# Editing a minibinder against a BrnT family toxin

The target was a BrnT family toxin from Betaproteobacteria, or possibly one domain of it. Its binding site combined a largely hydrophobic stretch of beta strands with nearby loops, helical segments and both ends of the chain.

Target sequence: MSSLFDFGWDEHKARTNLSKHGVSFQLATSVFRDSLSMTIFDDKHSEHETRWVTLGRAENGQLLVVVHTTEEISATELHIRIISARRADRDEARNYEEVPR

Starting minibinder, 68 residues: NEEDEISPEAEELLRRVREVMRENPSPTPELVELIRQLHRIGNVAALRELHRLKLEWAKQGGAIFFPQ

Backbone model:
């Protein structure tokens, strides 16, 4: 299957994130294939660049919270840079499950 | 190279997505079903456009995480 997005990240942050949270950025990319994912604008951390927070189910079944950017490279190309990823907490999981379906 | 174009079926779904997002600041069952149908079709150009729509909707306050 062709990639929907072009993903990237800082490799040092990826290693730190895996050590701290047990979540690889490679796994975090799968959240963007979740049709039920929810995204919010992270206005508190968008001082220098626009940041988003996406809550979604990864391909291994874990519910993840992913902080990322999105940039339009061209009319047909989107680049997503992953900044951090962690498992959702209990309240975030409840929010995900309670979205009307 | 094959051009990634939005198929007519996907275009109709995206038109409805835009209408629903404009009228609703939070997810609805209709929006969720429209998004699922877009993923089932799998048209890459349409899914990129859906992502753009989700971001714009979020910037306007849509799809807010429900605070714990």
């Amino acid at each position: 299957m062709s990639s929907l997005f072009d993903f990237g990240w800082d490799e040092h942050k990826a290693r730190t994130n895996l050590s701290k949270h047990g979540v690889s950025f490679q796994l975090a990319t799968s959240v963007f294939r979740d049709s039920l994912s929810m995204t919010i604008f992270d206005d508190k951390h968008s001082e220098h660049e626009t940041r988003w927070v996406t809550l979604g189910r990864a391909e291994n079944g874990q519910l993840l919270v992913v902080v990322h950017t999105t940039e339009e490279i061209s009319a047909t190309e989107l680049h997503i840079r992953i900044i951090s990823a962690r498992r959702a907490d209990r309240d975030e999981a409840r929010n995900y499950e309670e979205v009307p379906r | 190279n094959e051009e990634d174009e939005i198929s007519p079926e996907a275009e109709e779904l995206l038109r409805r997505v835009r209408e629903v997002m404009r009228e609703n600041p939070s997810p609805t069952p209709e929006l969720v079903e429209l998004i699922r149908q877009l993923h089932r079709i799998g048209n890459v150009a349409a899914l990129r456009e859906l992502h753009r729509l989700k971001l714009e909707w979020a910037k306007q306050g849509g799809a807010i995480f429900f605070p714990q």

All structures and binding outcomes described here were computed, and none was measured.

In the starting model, binder helix 3 lay across target Ile40, Trp52, Thr70, Glu72 and Leu78. Helix 2 met target Ser35, Leu36 and the C-terminal tail, while the binder's own tail reached target Met38 and Asn95. Each step edited the best design so far, called the reference, and was compared with it.

## Step 1: Ile35 and Gln68

With glutamine in place of Ile35 and tyrosine in place of Gln68, predicted binding strength shrank. Binder Ile35 had rested against target Ser35, while Gln68 had no stable partner. The variant could not be placed reliably on the target. Making a nonpolar contact polar may have hurt, but neither edit was tested alone.

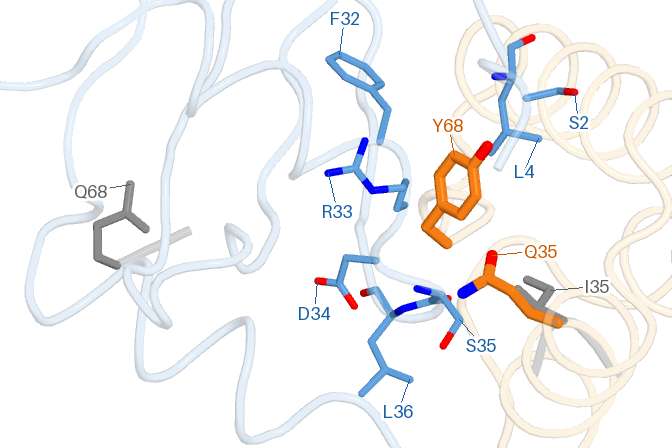
Glutamine in place of Ile35 and tyrosine in place of Gln68, overlaid on the earlier pose with target Phe32, Ser35 and Leu36; old side chains are gray, new ones orange and target residues blue. Throughout, dashed lines are the polar contacts of just the one model drawn; a bond that most other predictions lack is treated as absent in the text.

## Step 2: Leu55 and Pro67

Isoleucine in place of Leu55, with leucine in place of Pro67, was predicted to weaken binding greatly. Binder Leu55 had sat against target Trp52 and Thr70, while Pro67 only grazed target Asn95. No trustworthy complex emerged. Isoleucine branches closer to the backbone than leucine and may have fitted poorly, though losing proline could also have loosened the tail.

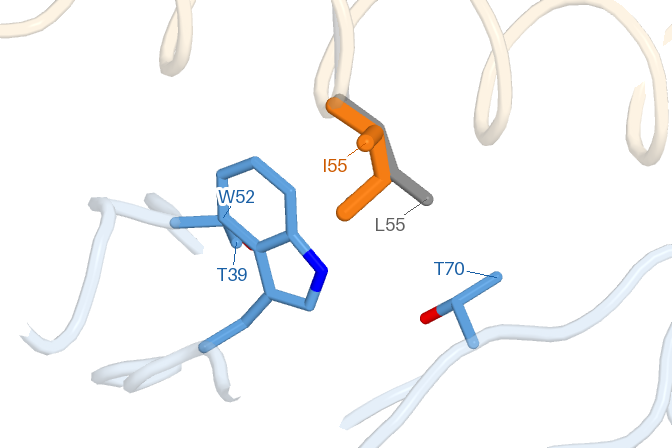
Isoleucine in place of Leu55, beside target Thr39, Trp52 and Thr70.

## Step 3: Arg48 and Arg52

In the modelled complex, threonine in place of Arg48 with isoleucine in place of Arg52 was roughly affinity-neutral. Binder Arg48 had hydrogen-bonded to the backbone of target Leu4 and Thr76; threonine bonded to that of Ala75 instead. Binder Ile52 touched target Glu72 but could not keep arginine's salt bridge, and binder His51 lost its hydrogen bond to target Thr70. New packing around target Ala75 and Thr76 may have offset these losses. Neither edit was kept.

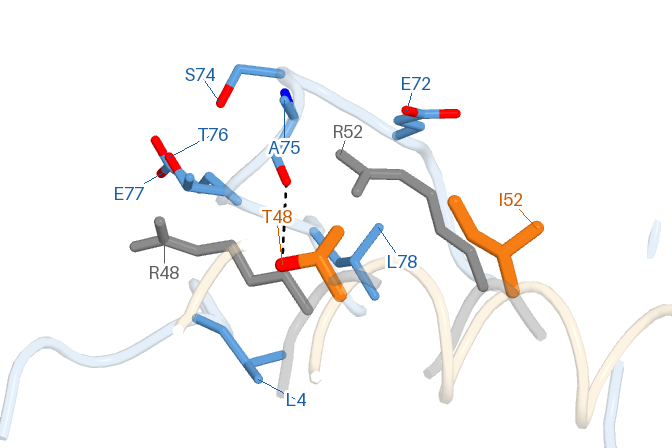
Threonine in place of Arg48 and isoleucine in place of Arg52, with target Glu72, Ala75, Thr76 and Leu78.

## Step 4: Leu55 and Phe66

The variant with tyrosine in place of Leu55 and serine in place of Phe66 was predicted to perform worse than the reference. Binder Leu55 had contacted target Trp52 and Thr70, and binder Phe66 had leaned on target Asn95. The new pose was uncertain, so either the added bulk in the helix or the missing ring in the tail could have been responsible.

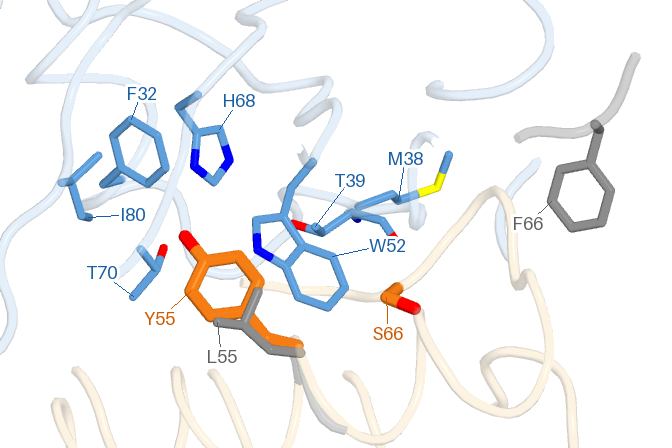
Tyrosine in place of Leu55 and serine in place of Phe66, overlaid on the earlier pose with target Met38, Trp52 and Thr70.

## Step 5: Gln68

Glycine in place of Gln68 was probably indistinguishable from the reference in predicted binding. Neither residue held a lasting contact with the target, which suggested that the terminal side chain contributed little in this design. The edit was not carried forward.

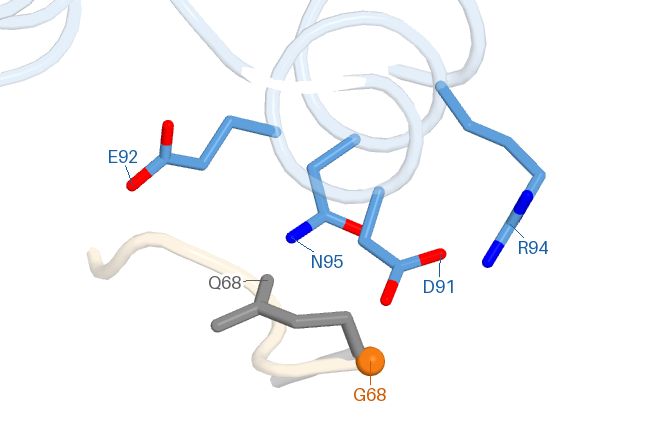
Glycine in place of Gln68, with target Asp91, Glu92, Arg94 and Asn95.

## Step 6: His51

With isoleucine in place of His51, computed binding strength fell. The histidine had nestled against target Phe5 and Leu78 while hydrogen-bonding to Thr70. Isoleucine offers neither a flat ring nor a polar group, a plausible reason for the loss, although the variant's placement was too uncertain to confirm it.

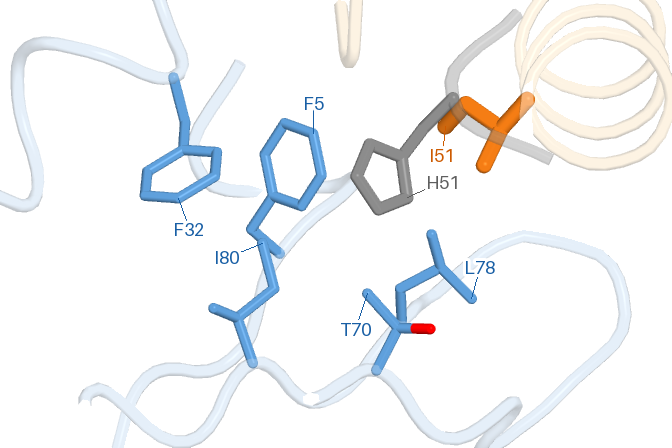
Isoleucine in place of His51, among target Phe5, Phe32, Thr70 and Leu78.

## Step 7: Ala58

Leucine in place of Ala58 was predicted to weaken binding sharply. Alanine's methyl group had fitted against target Ile40 and Trp52, and the variant found no dependable binding arrangement. These hydrophobic neighbours suit leucine chemically, so the likely problem was lack of room.

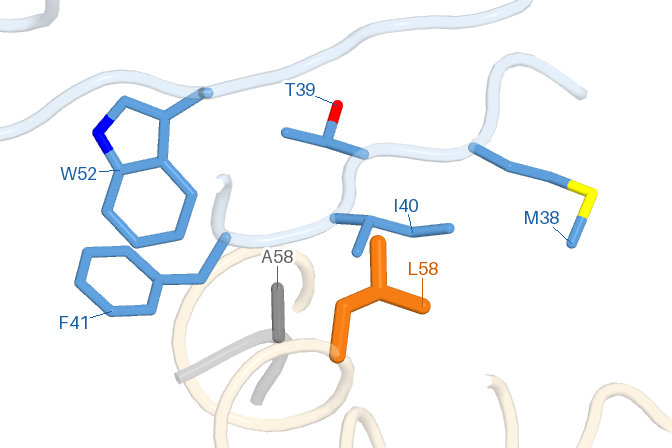
Leucine in place of Ala58, near target Ile40, Phe41 and Trp52.

## Step 8: Leu55 and Lys59

Methionine in place of Leu55 with proline in place of Lys59 was modelled as a strongly affinity-reducing change. Both original residues had lain against target Trp52, and their replacements could not be positioned with confidence. Proline lacks the backbone hydrogen used in helical bonding and may have disturbed helix 3, but its effect was not separated from methionine's.

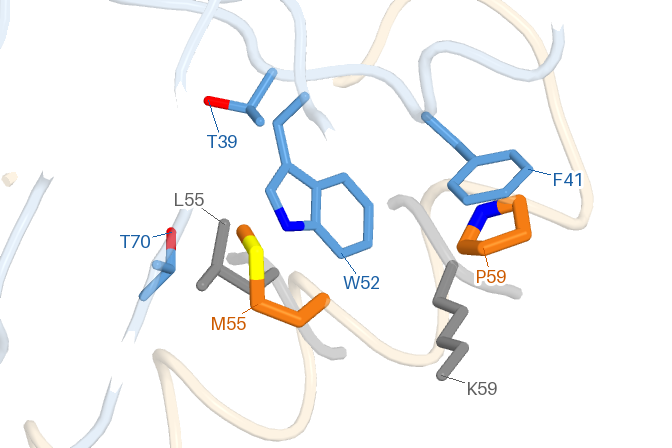
Methionine in place of Leu55 and proline in place of Lys59, with target Phe41, Trp52 and Thr70.

## Step 9: Arg52

With lysine in place of Arg52, the binder performed better than the reference in the predictions. Lysine preserved the salt bridge to target Glu72 and the contact with Leu78, giving up a hydrogen bond to the Ala75 backbone. Elsewhere, binder Pro27 and Trp57 came against target Met38. The slightly shorter cation may have let the binder settle more favorably. This variant became the reference.

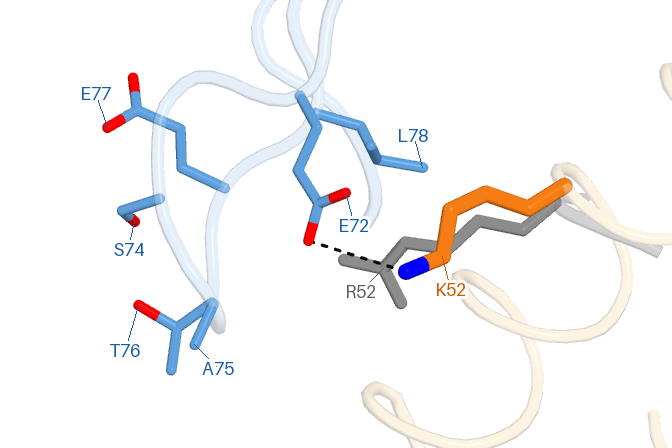
Lysine in place of Arg52, beside target Glu72, Ala75 and Leu78.

## Step 10: Leu55

Histidine in place of Leu55 was flagged as probably much looser than the reference in predicted binding. Leucine had supplied a nonpolar surface to target Trp52 and Thr70. A rigid, polar ring may have matched that patch poorly, though there was no reliable pose to show how.

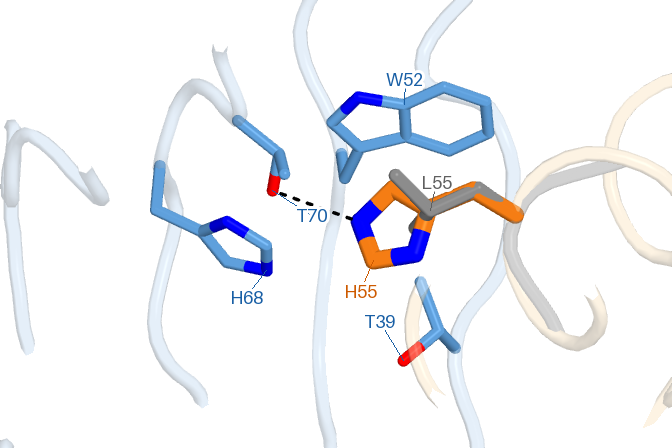
Histidine in place of Leu55, near target Trp52, His68 and Thr70.

## Step 11: Val44 and Ile64

With proline in place of Val44 and threonine in place of Ile64, predicted binding strength grew. Binder Val44 had packed against target Leu4, which proline only brushed. Binder Thr64 made a glancing contact with target Ile40, where isoleucine had no steady partner. These contacts did not explain the gain. Proline often suits the start of a helix and threonine an exposed loop, but neither could be credited alone. Both entered the reference.

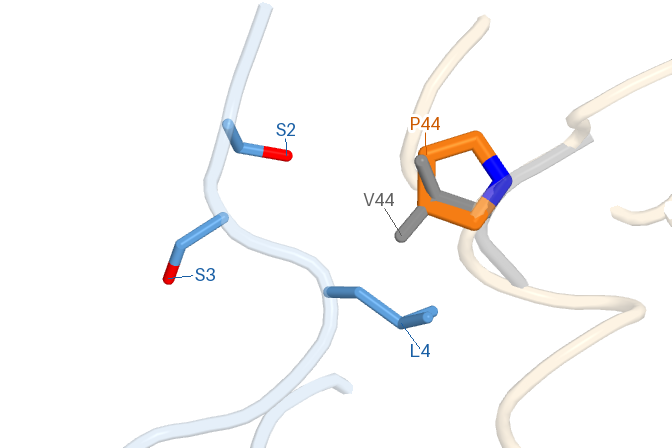
Proline in place of Val44, beside target Ser2, Ser3 and Leu4.

## Step 12: Leu55

Tyrosine in place of Leu55, this time alone, was predicted to weaken binding greatly. Leucine's fit against target Trp52 and Thr70 gave way to an ill-defined complex. Unlike step 4, this isolated tyrosine as harmful, perhaps because its ring was too large for the space.

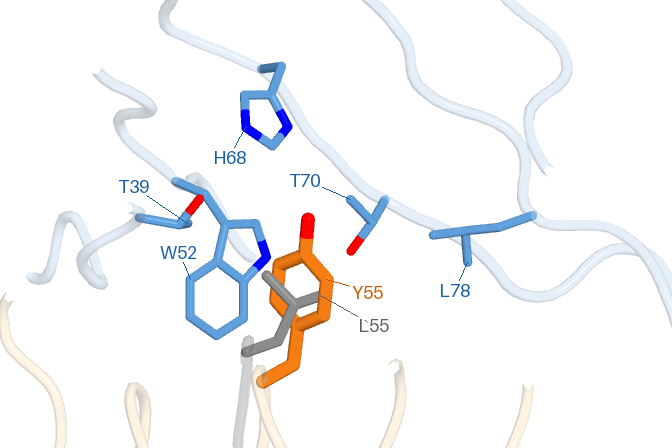
Tyrosine in place of Leu55, with target Thr39, Trp52, His68 and Thr70.

## Step 13: Arg48 and Lys52

Lysine in place of Arg48 with arginine in place of Lys52 was computed to be a strongly affinity-reducing change. In the reference, binder Arg48 hydrogen-bonded to the backbone of target Ser3, Leu4 and Thr76, and binder Lys52 paired with target Glu72. The swap preserved net charge but yielded no convincing pose. It undid step 9, and lysine may also have been unable to bridge backbone groups as arginine's broad guanidinium did.

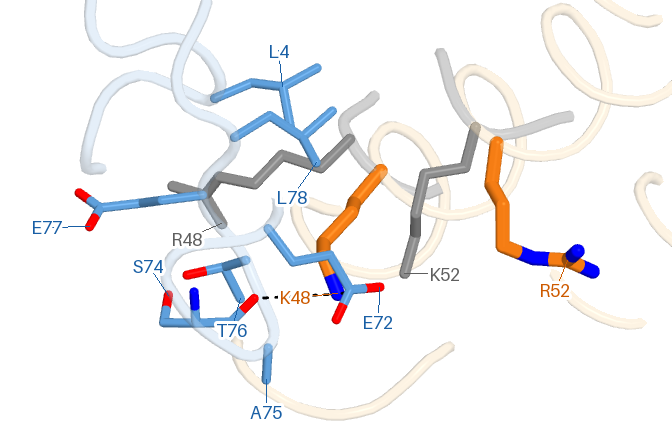
Lysine in place of Arg48 and arginine in place of Lys52, with target Leu4, Glu72, Thr76 and Leu78.

## Step 14: His39 and Phe66

The variant with phenylalanine in place of His39 and lysine in place of Phe66 was predicted to outperform the reference. Histidine had touched target Ser35, whereas phenylalanine spread across Arg33, Asp34 and Ser35. Binder Lys66 gave up the old ring's packing against target Ile40, Val53 and Glu92, and only skimmed Glu92 and Asn95.

Nearby, binder Pro67 now met target Ile40, and binder Gln68 touched target Asp89 and made a backbone hydrogen bond with Glu92. Binder Phe65 lost its backbone bond to target Asn95. The gain could have come from the broader helix 2 contact, the rearranged tail or both. Both edits were carried forward.

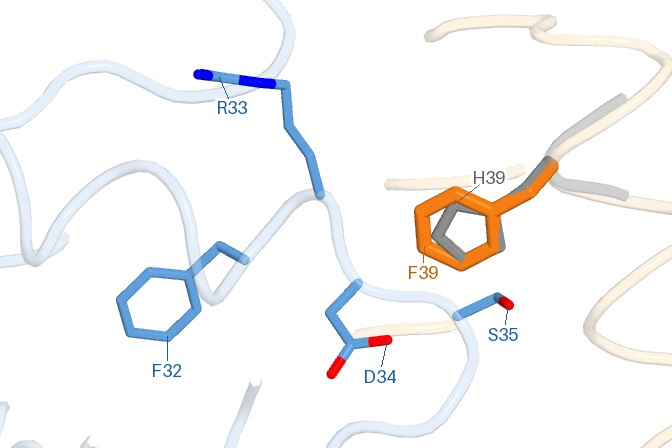
Phenylalanine in place of His39, alongside target Phe32, Arg33, Asp34 and Ser35.

## Step 15: Arg48 and Leu55

Valine in place of Arg48 with tyrosine in place of Leu55 was probably looser than the reference, according to the predictions. Valine packed along target Ala75 to Leu78 but lost arginine's hydrogen bonds to the backbone of Leu4 and Thr76. Tyrosine kept leucine's partners, reached target Thr39 and His68, and hydrogen-bonded to Thr70. Meanwhile, binder His51 lost touch with target Thr70 and Phe32. The added contacts apparently did not repay those they displaced.

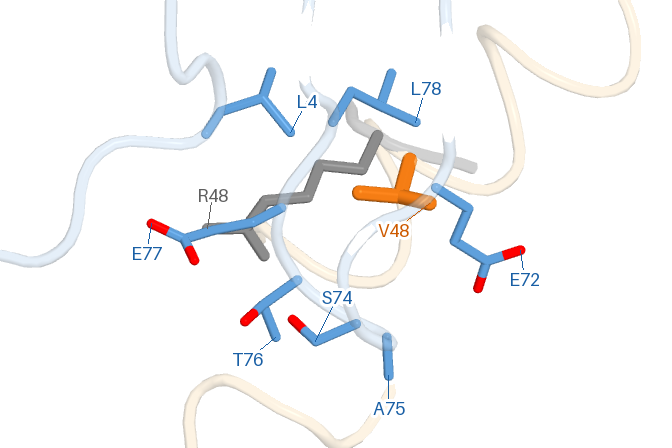
Valine in place of Arg48, with target Leu4, Glu72, Thr76 and Leu78.

## Step 16: Leu55

With only tyrosine in place of Leu55, the current reference's predicted binding strength shrank sharply. The ring again added target Thr39 and His68 to leucine's contacts and hydrogen-bonded to Thr70. Binder His51 lost its own bond to target Thr70 and its contact with Phe32, and binder Arg48 lost its bond to the target Leu4 backbone. Tyrosine seemed to gain its contacts at its neighbours' expense.

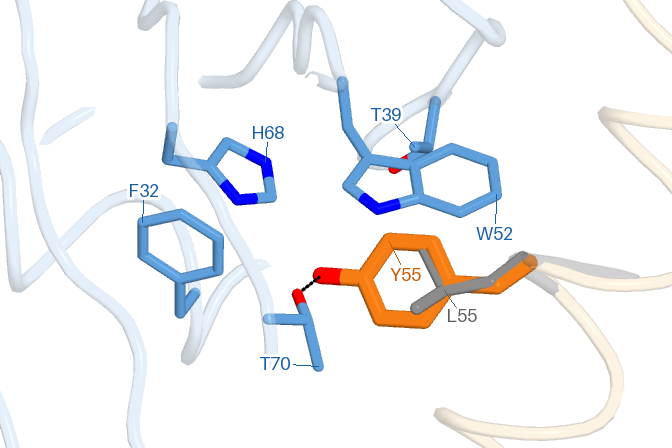
Tyrosine in place of Leu55, among target Phe32, Thr39, Trp52, His68 and Thr70.

## Step 17: Arg48

Valine in place of Arg48, on its own, was predicted to weaken binding greatly. It still lay against target Thr76 and Leu78, but its side chain could not hydrogen-bond to the target backbone. Binder His51 also parted from target Phe5 and Phe32, and binder Phe39 from target Asp34. Oddly, this edit and that of step 16 each fared worse alone than the pair had together, which the contacts did not clearly explain.

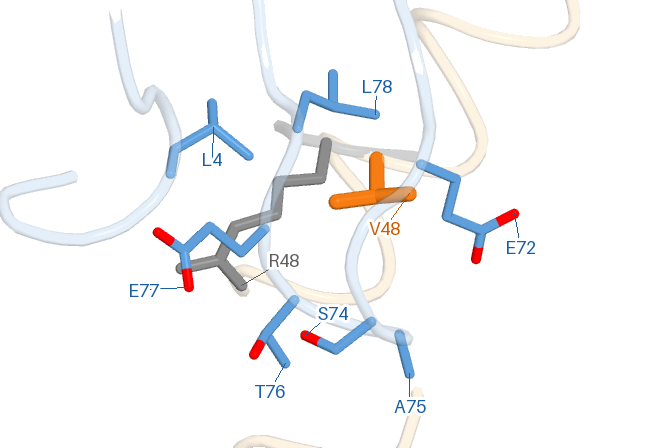
Valine in place of Arg48, near target Ala75, Thr76, Glu77 and Leu78.

## Step 18: Arg48 and His51

In the modelled complex, valine in place of Arg48 with phenylalanine in place of His51 was an affinity-reducing change. Valine again lacked arginine's bonds to the target backbone. Phenylalanine stayed against target Thr70 and Leu78, without histidine's hydrogen bond or its contacts with Phe5 and Phe32, and binder Lys52 lost contact with target Leu78. The setback was smaller than with valine alone, so phenylalanine may have partly compensated in that setting. Neither edit was kept.

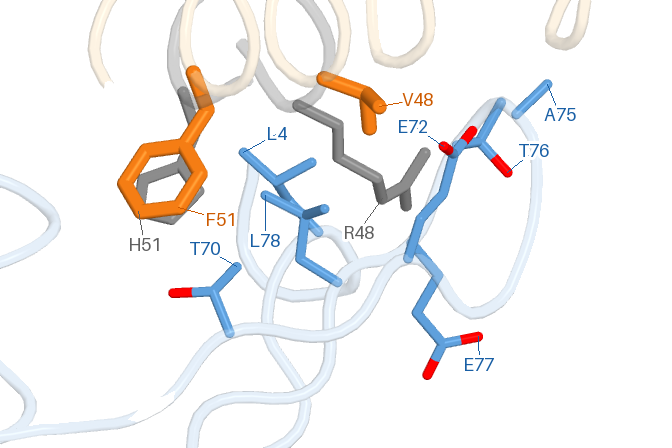
Valine in place of Arg48 and phenylalanine in place of His51, with target Thr70, Thr76 and Leu78.

## The best design

The variant from step 14 was the best overall and was predicted to bind far better than the start. It carried phenylalanine in place of His39, proline in place of Val44, lysine in place of Arg52, threonine in place of Ile64 and lysine in place of Phe66.

Final sequence: NEEDEISPEAEELLRRVREVMRENPSPTPELVELIRQLFRIGNPAALRELHKLKLEWAKQGGATFKPQ

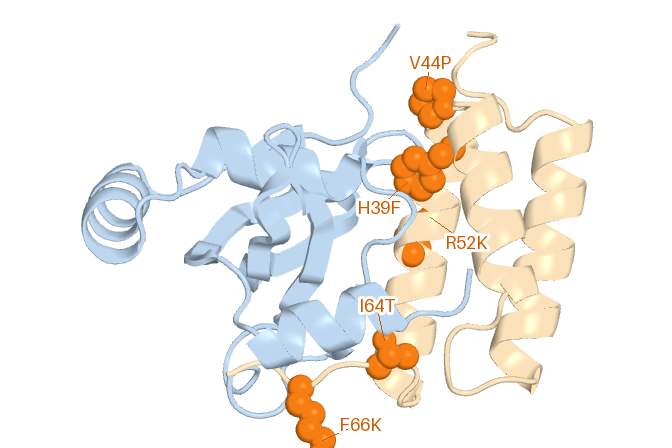
The final complex, with the target pale blue, the binder pale orange and side chains that differ from the start shown as orange spheres.

## What this target wants from a binder

The predictions favored an interface built on helix 3. Binder position 48 suited a side chain able to hydrogen-bond to the target backbone, as arginine did at Leu4 and Thr76; threonine was tolerated in one paired edit. Histidine at 51 combined ring packing with a bond to target Thr70. Lysine at 52, facing target Glu72, gave the only gain traced to a single edit, although step 3 suggested that the salt bridge was not indispensable. Against target Trp52, the models preferred leucine at 55 and a small alanine at 58.

Around this core, binder Phe65 covered the hydrophobic patch of target Met38, Ile40, Val53 and Leu55, though it was never varied. Binder Phe39 with Lys66, and Pro44 with Thr64, were favored as pairs, with their individual shares unknown.

The predictions argued against tyrosine or histidine at binder position 55, added bulk at 58, isoleucine at 51, valine at 48, and exchanging the arginine and lysine at 48 and 52. Every variant that replaced binder Leu55 fared worse, even when the replacement touched more of the target. Preserving the joint fit of positions 48, 51 and 55 appeared to matter more than adding contacts at any one of them.